# Nanobody substitutions against a type I restriction-modification S subunit

The target is subunit S of a bacterial type I restriction-modification system.

Target sequence: MKHEPRKKLGSNIRQLRRSQGLSQEKLAEKADLHRTYIGAIERGERNVSLDNIVAIAHALGVPASKLLEGVD

Starting nanobody, numbered sequentially along the chain: QVQLVESVGGLVQPGDSLRLSCAASGPISDDYRMAWFRQVPGKEREFVSHIMWTGLSKYADSVEGRFTISRDSAKRTVYLQMNTLAPEDTAAYYCAAMSNEIRPRQVKEDEASWGQGTLVTVSS

All structures and outcomes here are computed predictions, and none has been measured at the bench.

## CDR3 and its neighboring loops

Next to the starting design, the D31F/E101D/P104G variant is predicted to bind worse. Originally, binder Asp31 hydrogen-bonds to target Thr36, while binder Glu101 lies against target Tyr37 and forms a salt bridge with target Arg46. The variant has no reliable pose, but phenylalanine cannot make that hydrogen bond, and the shorter aspartate may not reach the arginine.

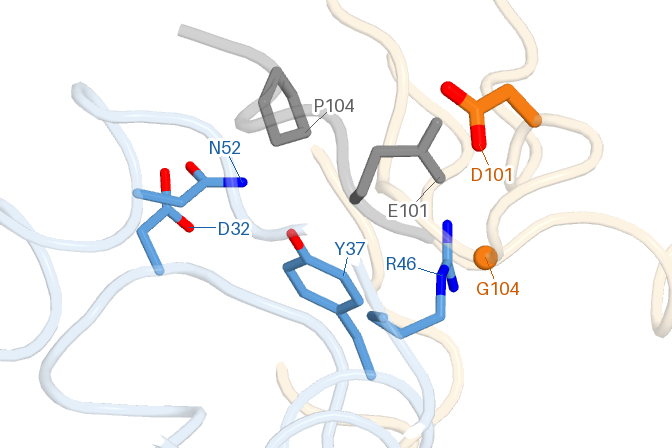
E101D/P104G is overlaid on the earlier pose, with old side chains gray, new ones orange, and target Asp32, Tyr37, Arg46 and Asn52 blue. Throughout, dashed lines are the polar contacts of just the one model drawn; the discussion ignores those that don't recur across predictions.

Modelling W53R/K58R suggests poorer binding. Binder Trp53 and Lys58 only graze target His34 and Asp32, respectively, and the arginines cannot be placed with confidence, so the contacts leave this loss unexplained.

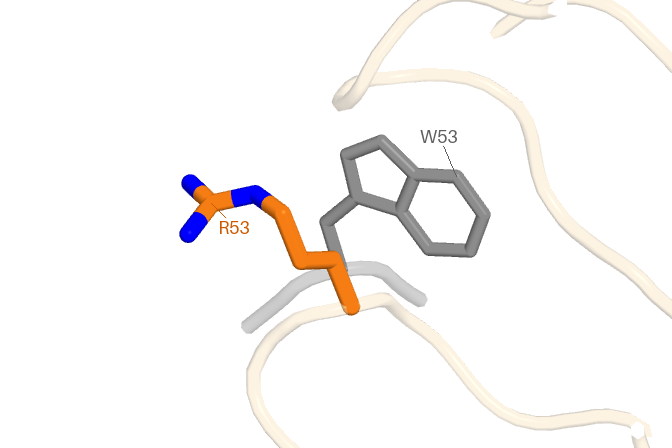
W53R is shown with no target residue near enough to draw.

I expect D31N/R103S/P104V to weaken binding. Binder Arg103 hydrogen-bonds to the backbone of target Ala31 and rests on target Leu33 and Ala55. Serine is probably too short for either job, although an uncertain pose and two accompanying substitutions prevent assigning blame.

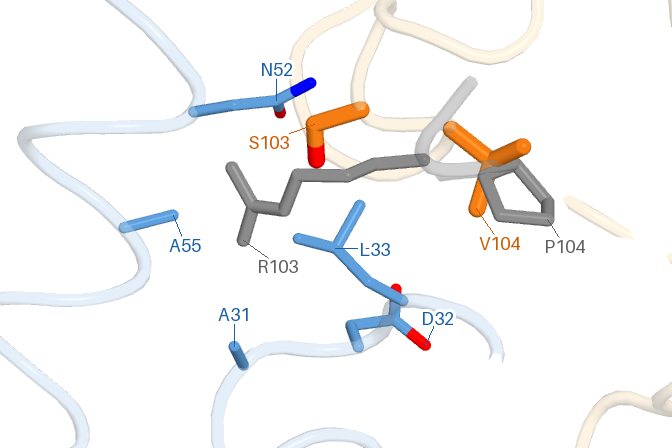
R103S/P104V is shown with target Ala31, Asp32, Leu33 and Ala55.

Predicted binding under R33E/N100L is impaired. Binder Arg33 forms a salt bridge with target Asp32, and binder Asn100 hydrogen-bonds to target Thr36 and Arg46. No dependable pose emerges, plausibly because glutamate repels the aspartate and leucine's side chain cannot hydrogen-bond.

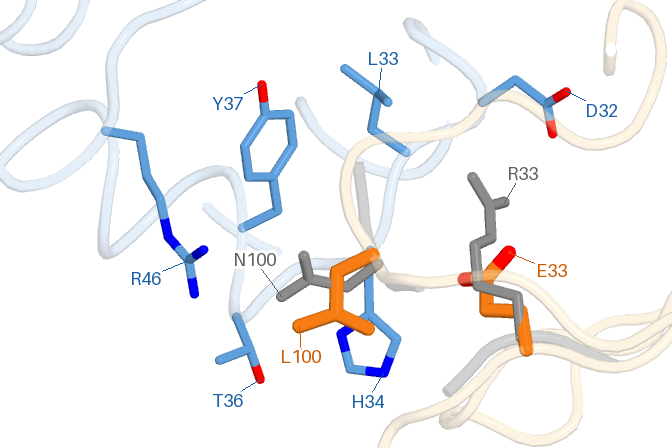
R33E/N100L appears beside target Asp32, His34, Thr36 and Arg46.

Compared with the current lead, still the starting design, N100L/R105H is predicted to bind less well. Its placement is unresolved. Since binder Arg105 only brushes target Asp32, I suspect the loss of binder Asn100, whose amide makes polar contacts while fitting against target His34 and Tyr37.

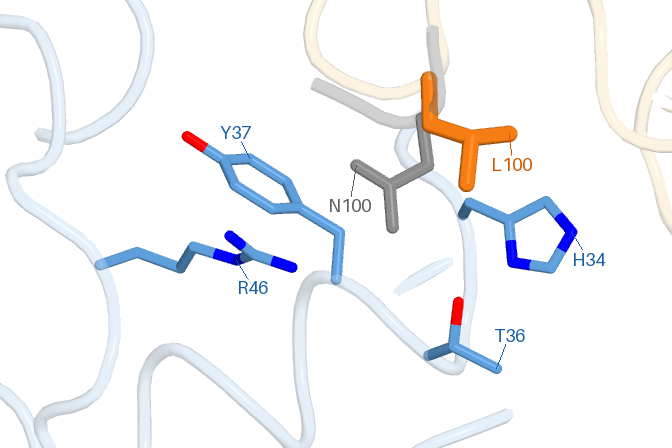
N100L is shown among target His34, Thr36, Tyr37 and Arg46.

Calculations on M98L/S99R/Q106L point to poorer binding. None of the original residues touches the target consistently, and the variant finds no convincing pose. The contacts offer no explanation, though the shape of CDR3 may change.

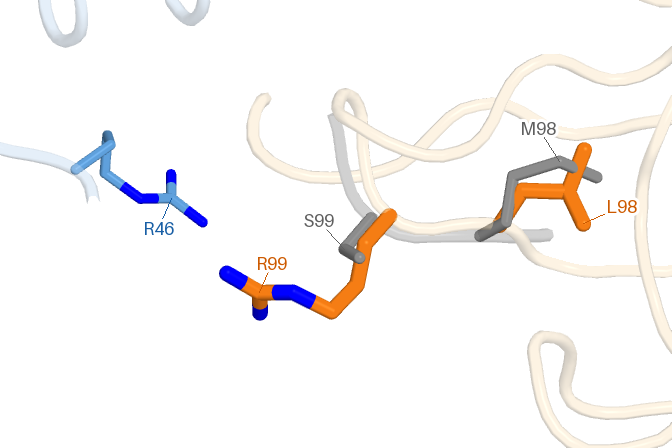
M98L/S99R is drawn with target Arg46.

## CDR2 and the target surface from Glu25 to Thr36

My expectation is that H50N/M52N leaves binding about unchanged. The hydrogen bond from binder His50 to target Asp32 disappears, and binder position 52 has no steady contact before or after. That bond seems dispensable here, and the starting design remains the current lead.

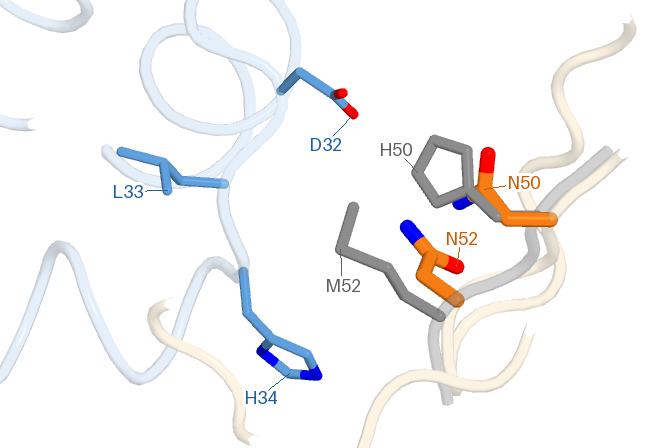
H50N/M52N appears with target Asp32, Leu33 and His34.

Modelled binding suffers under D31S/L56Y/R105H. In the current lead, binder Asp31 sits against target His34 and Thr36, and binder Leu56 against target Glu29. Serine may reach less well and tyrosine may crowd its site, but there is no trustworthy pose to check either idea.

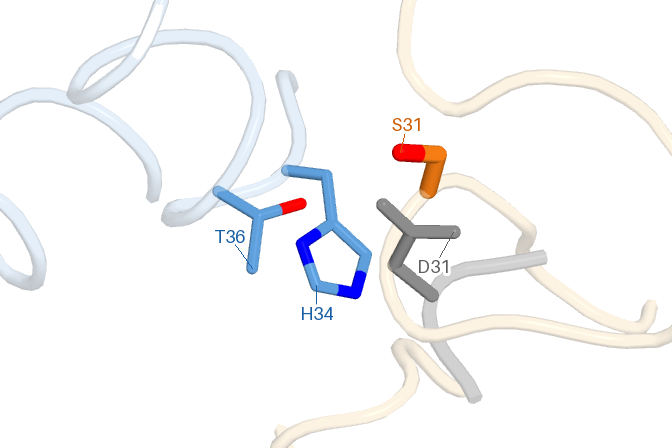
D31S is overlaid on the earlier pose beside target His34 and Thr36.

Next to the current lead, H50N/W53R/K58R is predicted to bind better, and it is carried forward. Where tryptophan made little contact, binder Arg53 forms a salt bridge with target Glu25, despite the nearby positive charge of target Arg35. Binder Arg58 pairs with target Asp32 and hydrogen-bonds to the backbone of target Glu29. Binder Asn50 keeps the hydrogen bond to target Asp32, while binder Met52 and Thr54 gain contacts with target Asp32 and Glu29, respectively.

The same two arginines fare poorly with binder His50 in place. My inference is that the smaller asparagine lets CDR2 settle where they can reach this acidic patch.

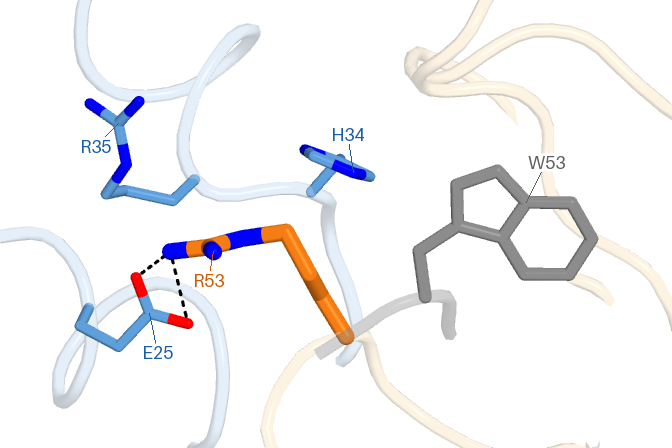
W53R is shown with target Glu25, His34 and Arg35, the old binder overlaid on the new pose.

Modelling T54S/L56K suggests stronger binding, making it the current lead. Binder Ser54 preserves threonine's contact with target Glu25 and hydrogen bond to target Glu29, and binder Lys56 rests on that glutamate as leucine did. Unchanged contacts do not explain the gain, although extra positive charge may suit the acidic surroundings.

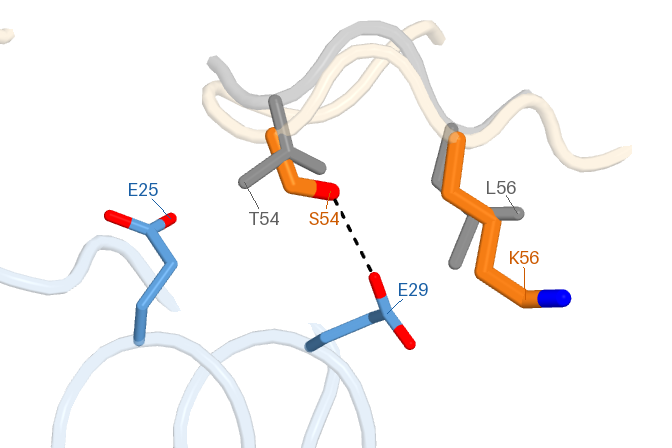
T54S/L56K appears beside target Glu25 and Glu29.

I expect S54L/P104Y to weaken binding greatly. Leucine lacks the hydroxyl that binder Ser54 offers target Glu29, while tyrosine replaces a loop-constraining proline that only skims target Asp32. Either could be responsible, and the complex cannot be modelled reliably.

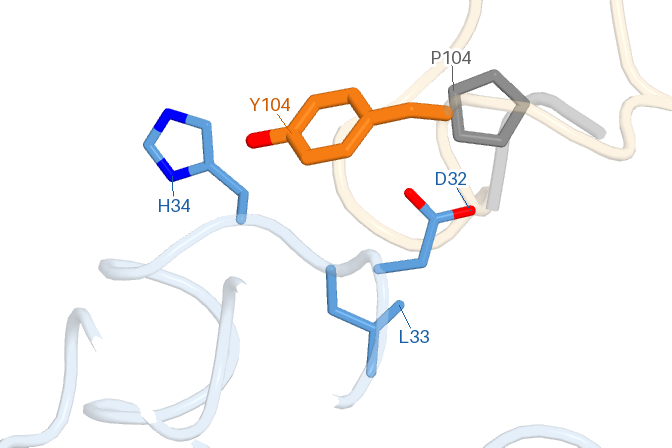
P104Y is drawn with target Asp32, Leu33 and His34.

Predicted binding under M52F/Q106G is improved, and both substitutions join the current lead. Binder Met52 lies against target Glu29 at this stage, whereas Phe52 also covers target Asp32. Binder position 106 makes no steady contact either way. The broader ring may fill the interface better, but a contribution from glycine cannot be excluded.

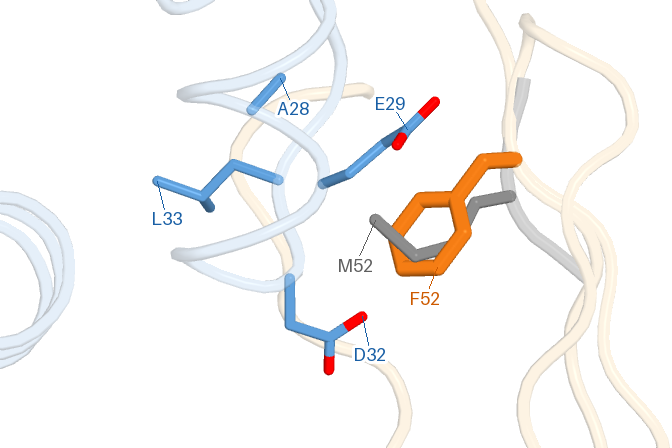
M52F is shown with target Ala28, Glu29, Asp32 and Leu33.

## The three loops around target Asp32 and His34

Against the current lead, R33K/I102V is predicted to bind far worse. Binder Arg33 engages both the side chain and backbone of target Asp32 and lies along target Leu33 and His34, while binder Ile102 makes little contact. The new pose is uncertain, but lysine, despite its charge, probably cannot reproduce the bonding of arginine's flat guanidinium group.

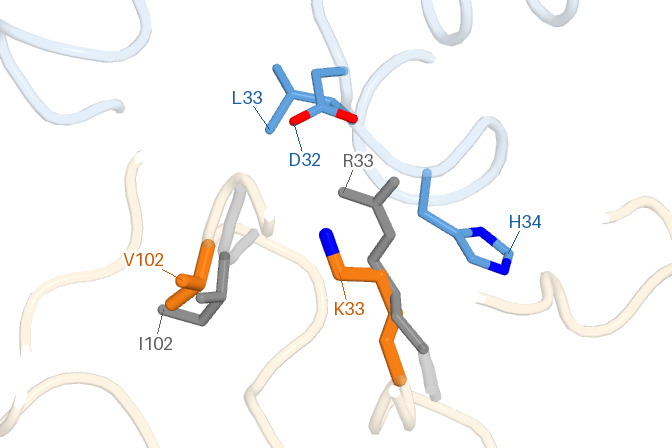
R33K/I102V appears with target Asp32, Leu33 and His34.

Calculations on R53S/E101T suggest much poorer binding. Binder Ser53 loses the salt bridge to target Glu25, and binder Ser54 its hydrogen bond to target Glu29. Binder Thr101 still touches target Tyr37 and keeps a backbone hydrogen bond to target Asn52, but cannot pair with target Arg46. Losing charge pairs on both flanks is a likely cause.

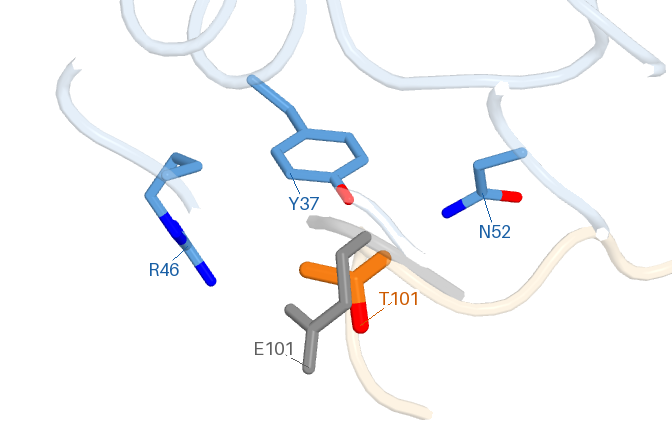
E101T is shown beside target Tyr37, Arg46 and Asn52.

My prediction is that R33L/R103L/R105H weakens binding severely. Leucine cannot replace the salt bridge from binder Arg33 to target Asp32, and may not span target Asp32, Leu33 and Ala55 as binder Arg103 does. Without a credible pose, both explanations remain inferences.

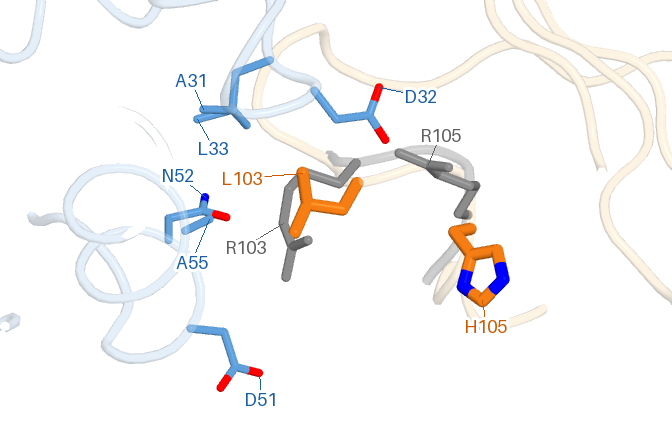
R103L/R105H is overlaid on the earlier pose near target Ala31, Asp32, Leu33 and Ala55.

Computed binding under Y32R/S54R/R105W is strongly impaired. Of the replaced binder residues, only Ser54 is closely engaged, hydrogen-bonding to target Glu25 and Glu29. Arginine may be too bulky there, as leucine may be, though neither variant isolates that position or yields a clear pose.

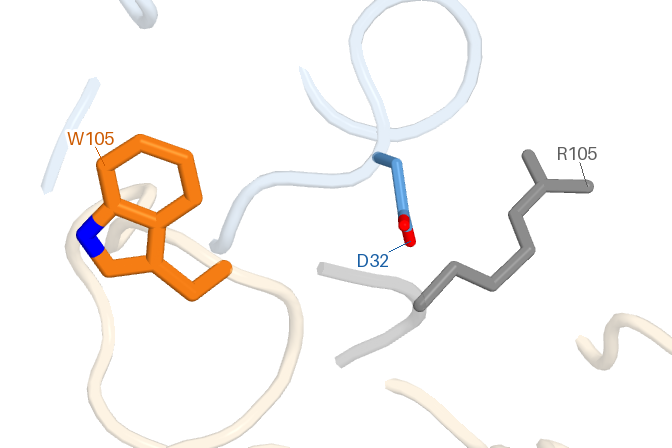
R105W is overlaid on the earlier pose beside target Asp32.

Next to the current lead, R53K/K56E is predicted to bind much more weakly. Binder Lys53 fails to keep arginine's salt bridge with target Glu25, and binder Glu56 brings a negative charge near that same glutamate. The pose shifts, and binder Asp31 loses its hold on target His34 and Thr36. Shorter reach and repulsion may both contribute.

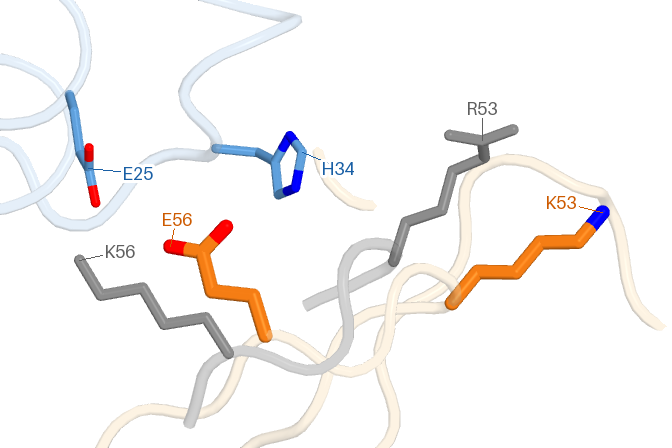
R53K/K56E is shown with target Glu25 and His34, the old binder overlaid on the new pose.

Modelling D31T/R105S suggests a large loss of binding. Binder Thr31 still rests on target His34 and Thr36 but lacks aspartate's hydrogen bond to the latter, while binder position 105 stays peripheral. That bond may matter, yet binder Asn50 and Arg103 gain hydrogen bonds, so the contacts hardly explain a drop this large.

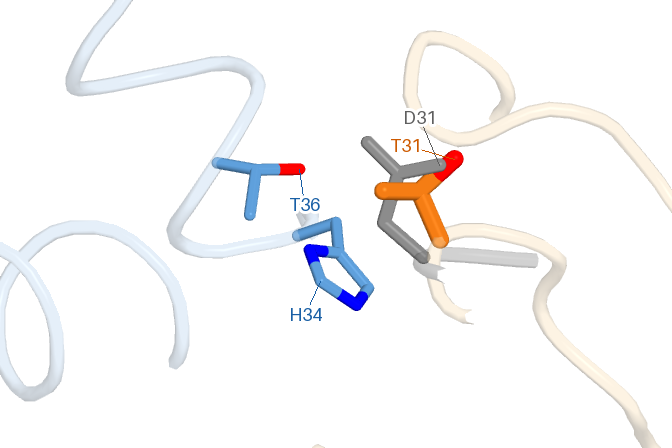
D31T appears beside target His34 and Thr36.

I expect D31S/N50E/N100L to weaken binding sharply. It replaces both binder residues that hydrogen-bond to target Thr36, and introduces an acid near target Asp32. Lost polar contacts and repulsion are plausible causes, though the variant cannot be positioned confidently.

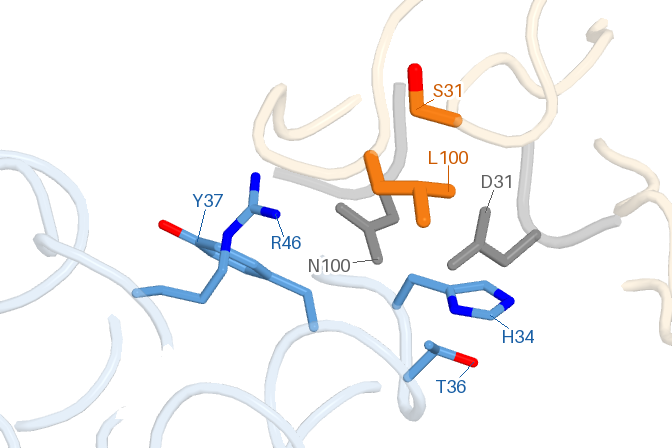
D31S/N100L is drawn with target His34, Thr36, Tyr37 and Arg46.

## The whole interface

The best design carries H50N/M52F/W53R/T54S/L56K/K58R/Q106G. It is predicted to bind far better than the start, with moderate confidence in the modelled interface.

Final sequence: QVQLVESVGGLVQPGDSLRLSCAASGPISDDYRMAWFRQVPGKEREFVSNIFRSGKSRYADSVEGRFTISRDSAKRTVYLQMNTLAPEDTAAYYCAAMSNEIRPRGVKEDEASWGQGTLVTVSS

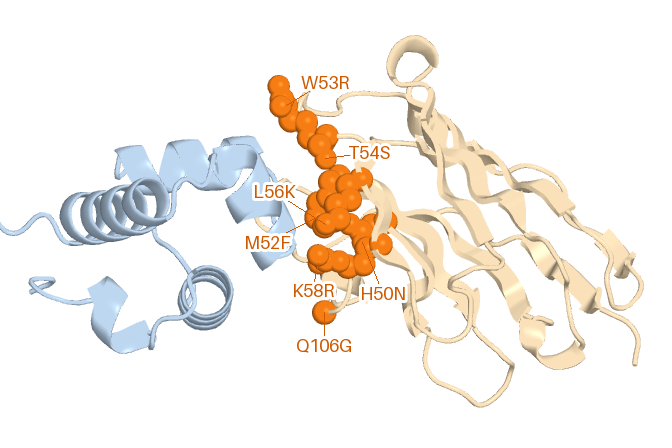
The final complex shows the target in pale blue and the binder in pale orange, with side chains that differ from the start as orange spheres.

The predictions favor a binder that meets target Glu25, Glu29 and Asp32 with arginines at binder positions 33, 53 and 58. Around them, they prefer Asn50, an aromatic ring at 52, a small hydroxyl side chain at 54 and lysine at 56. They also favor keeping binder Asp31 and Asn100 to hydrogen-bond with target Thr36, binder Glu101 to pair with target Arg46, and the long binder Arg103 over target Leu33 and Ala55.

They disfavor binders with lysine at 33 or 53, acids at 33, 50 or 56, bulk at 54, leucine at 100 or a shorter side chain at 101. Because every variant combines substitutions, these preferences are better supported as combinations than as rules for single positions.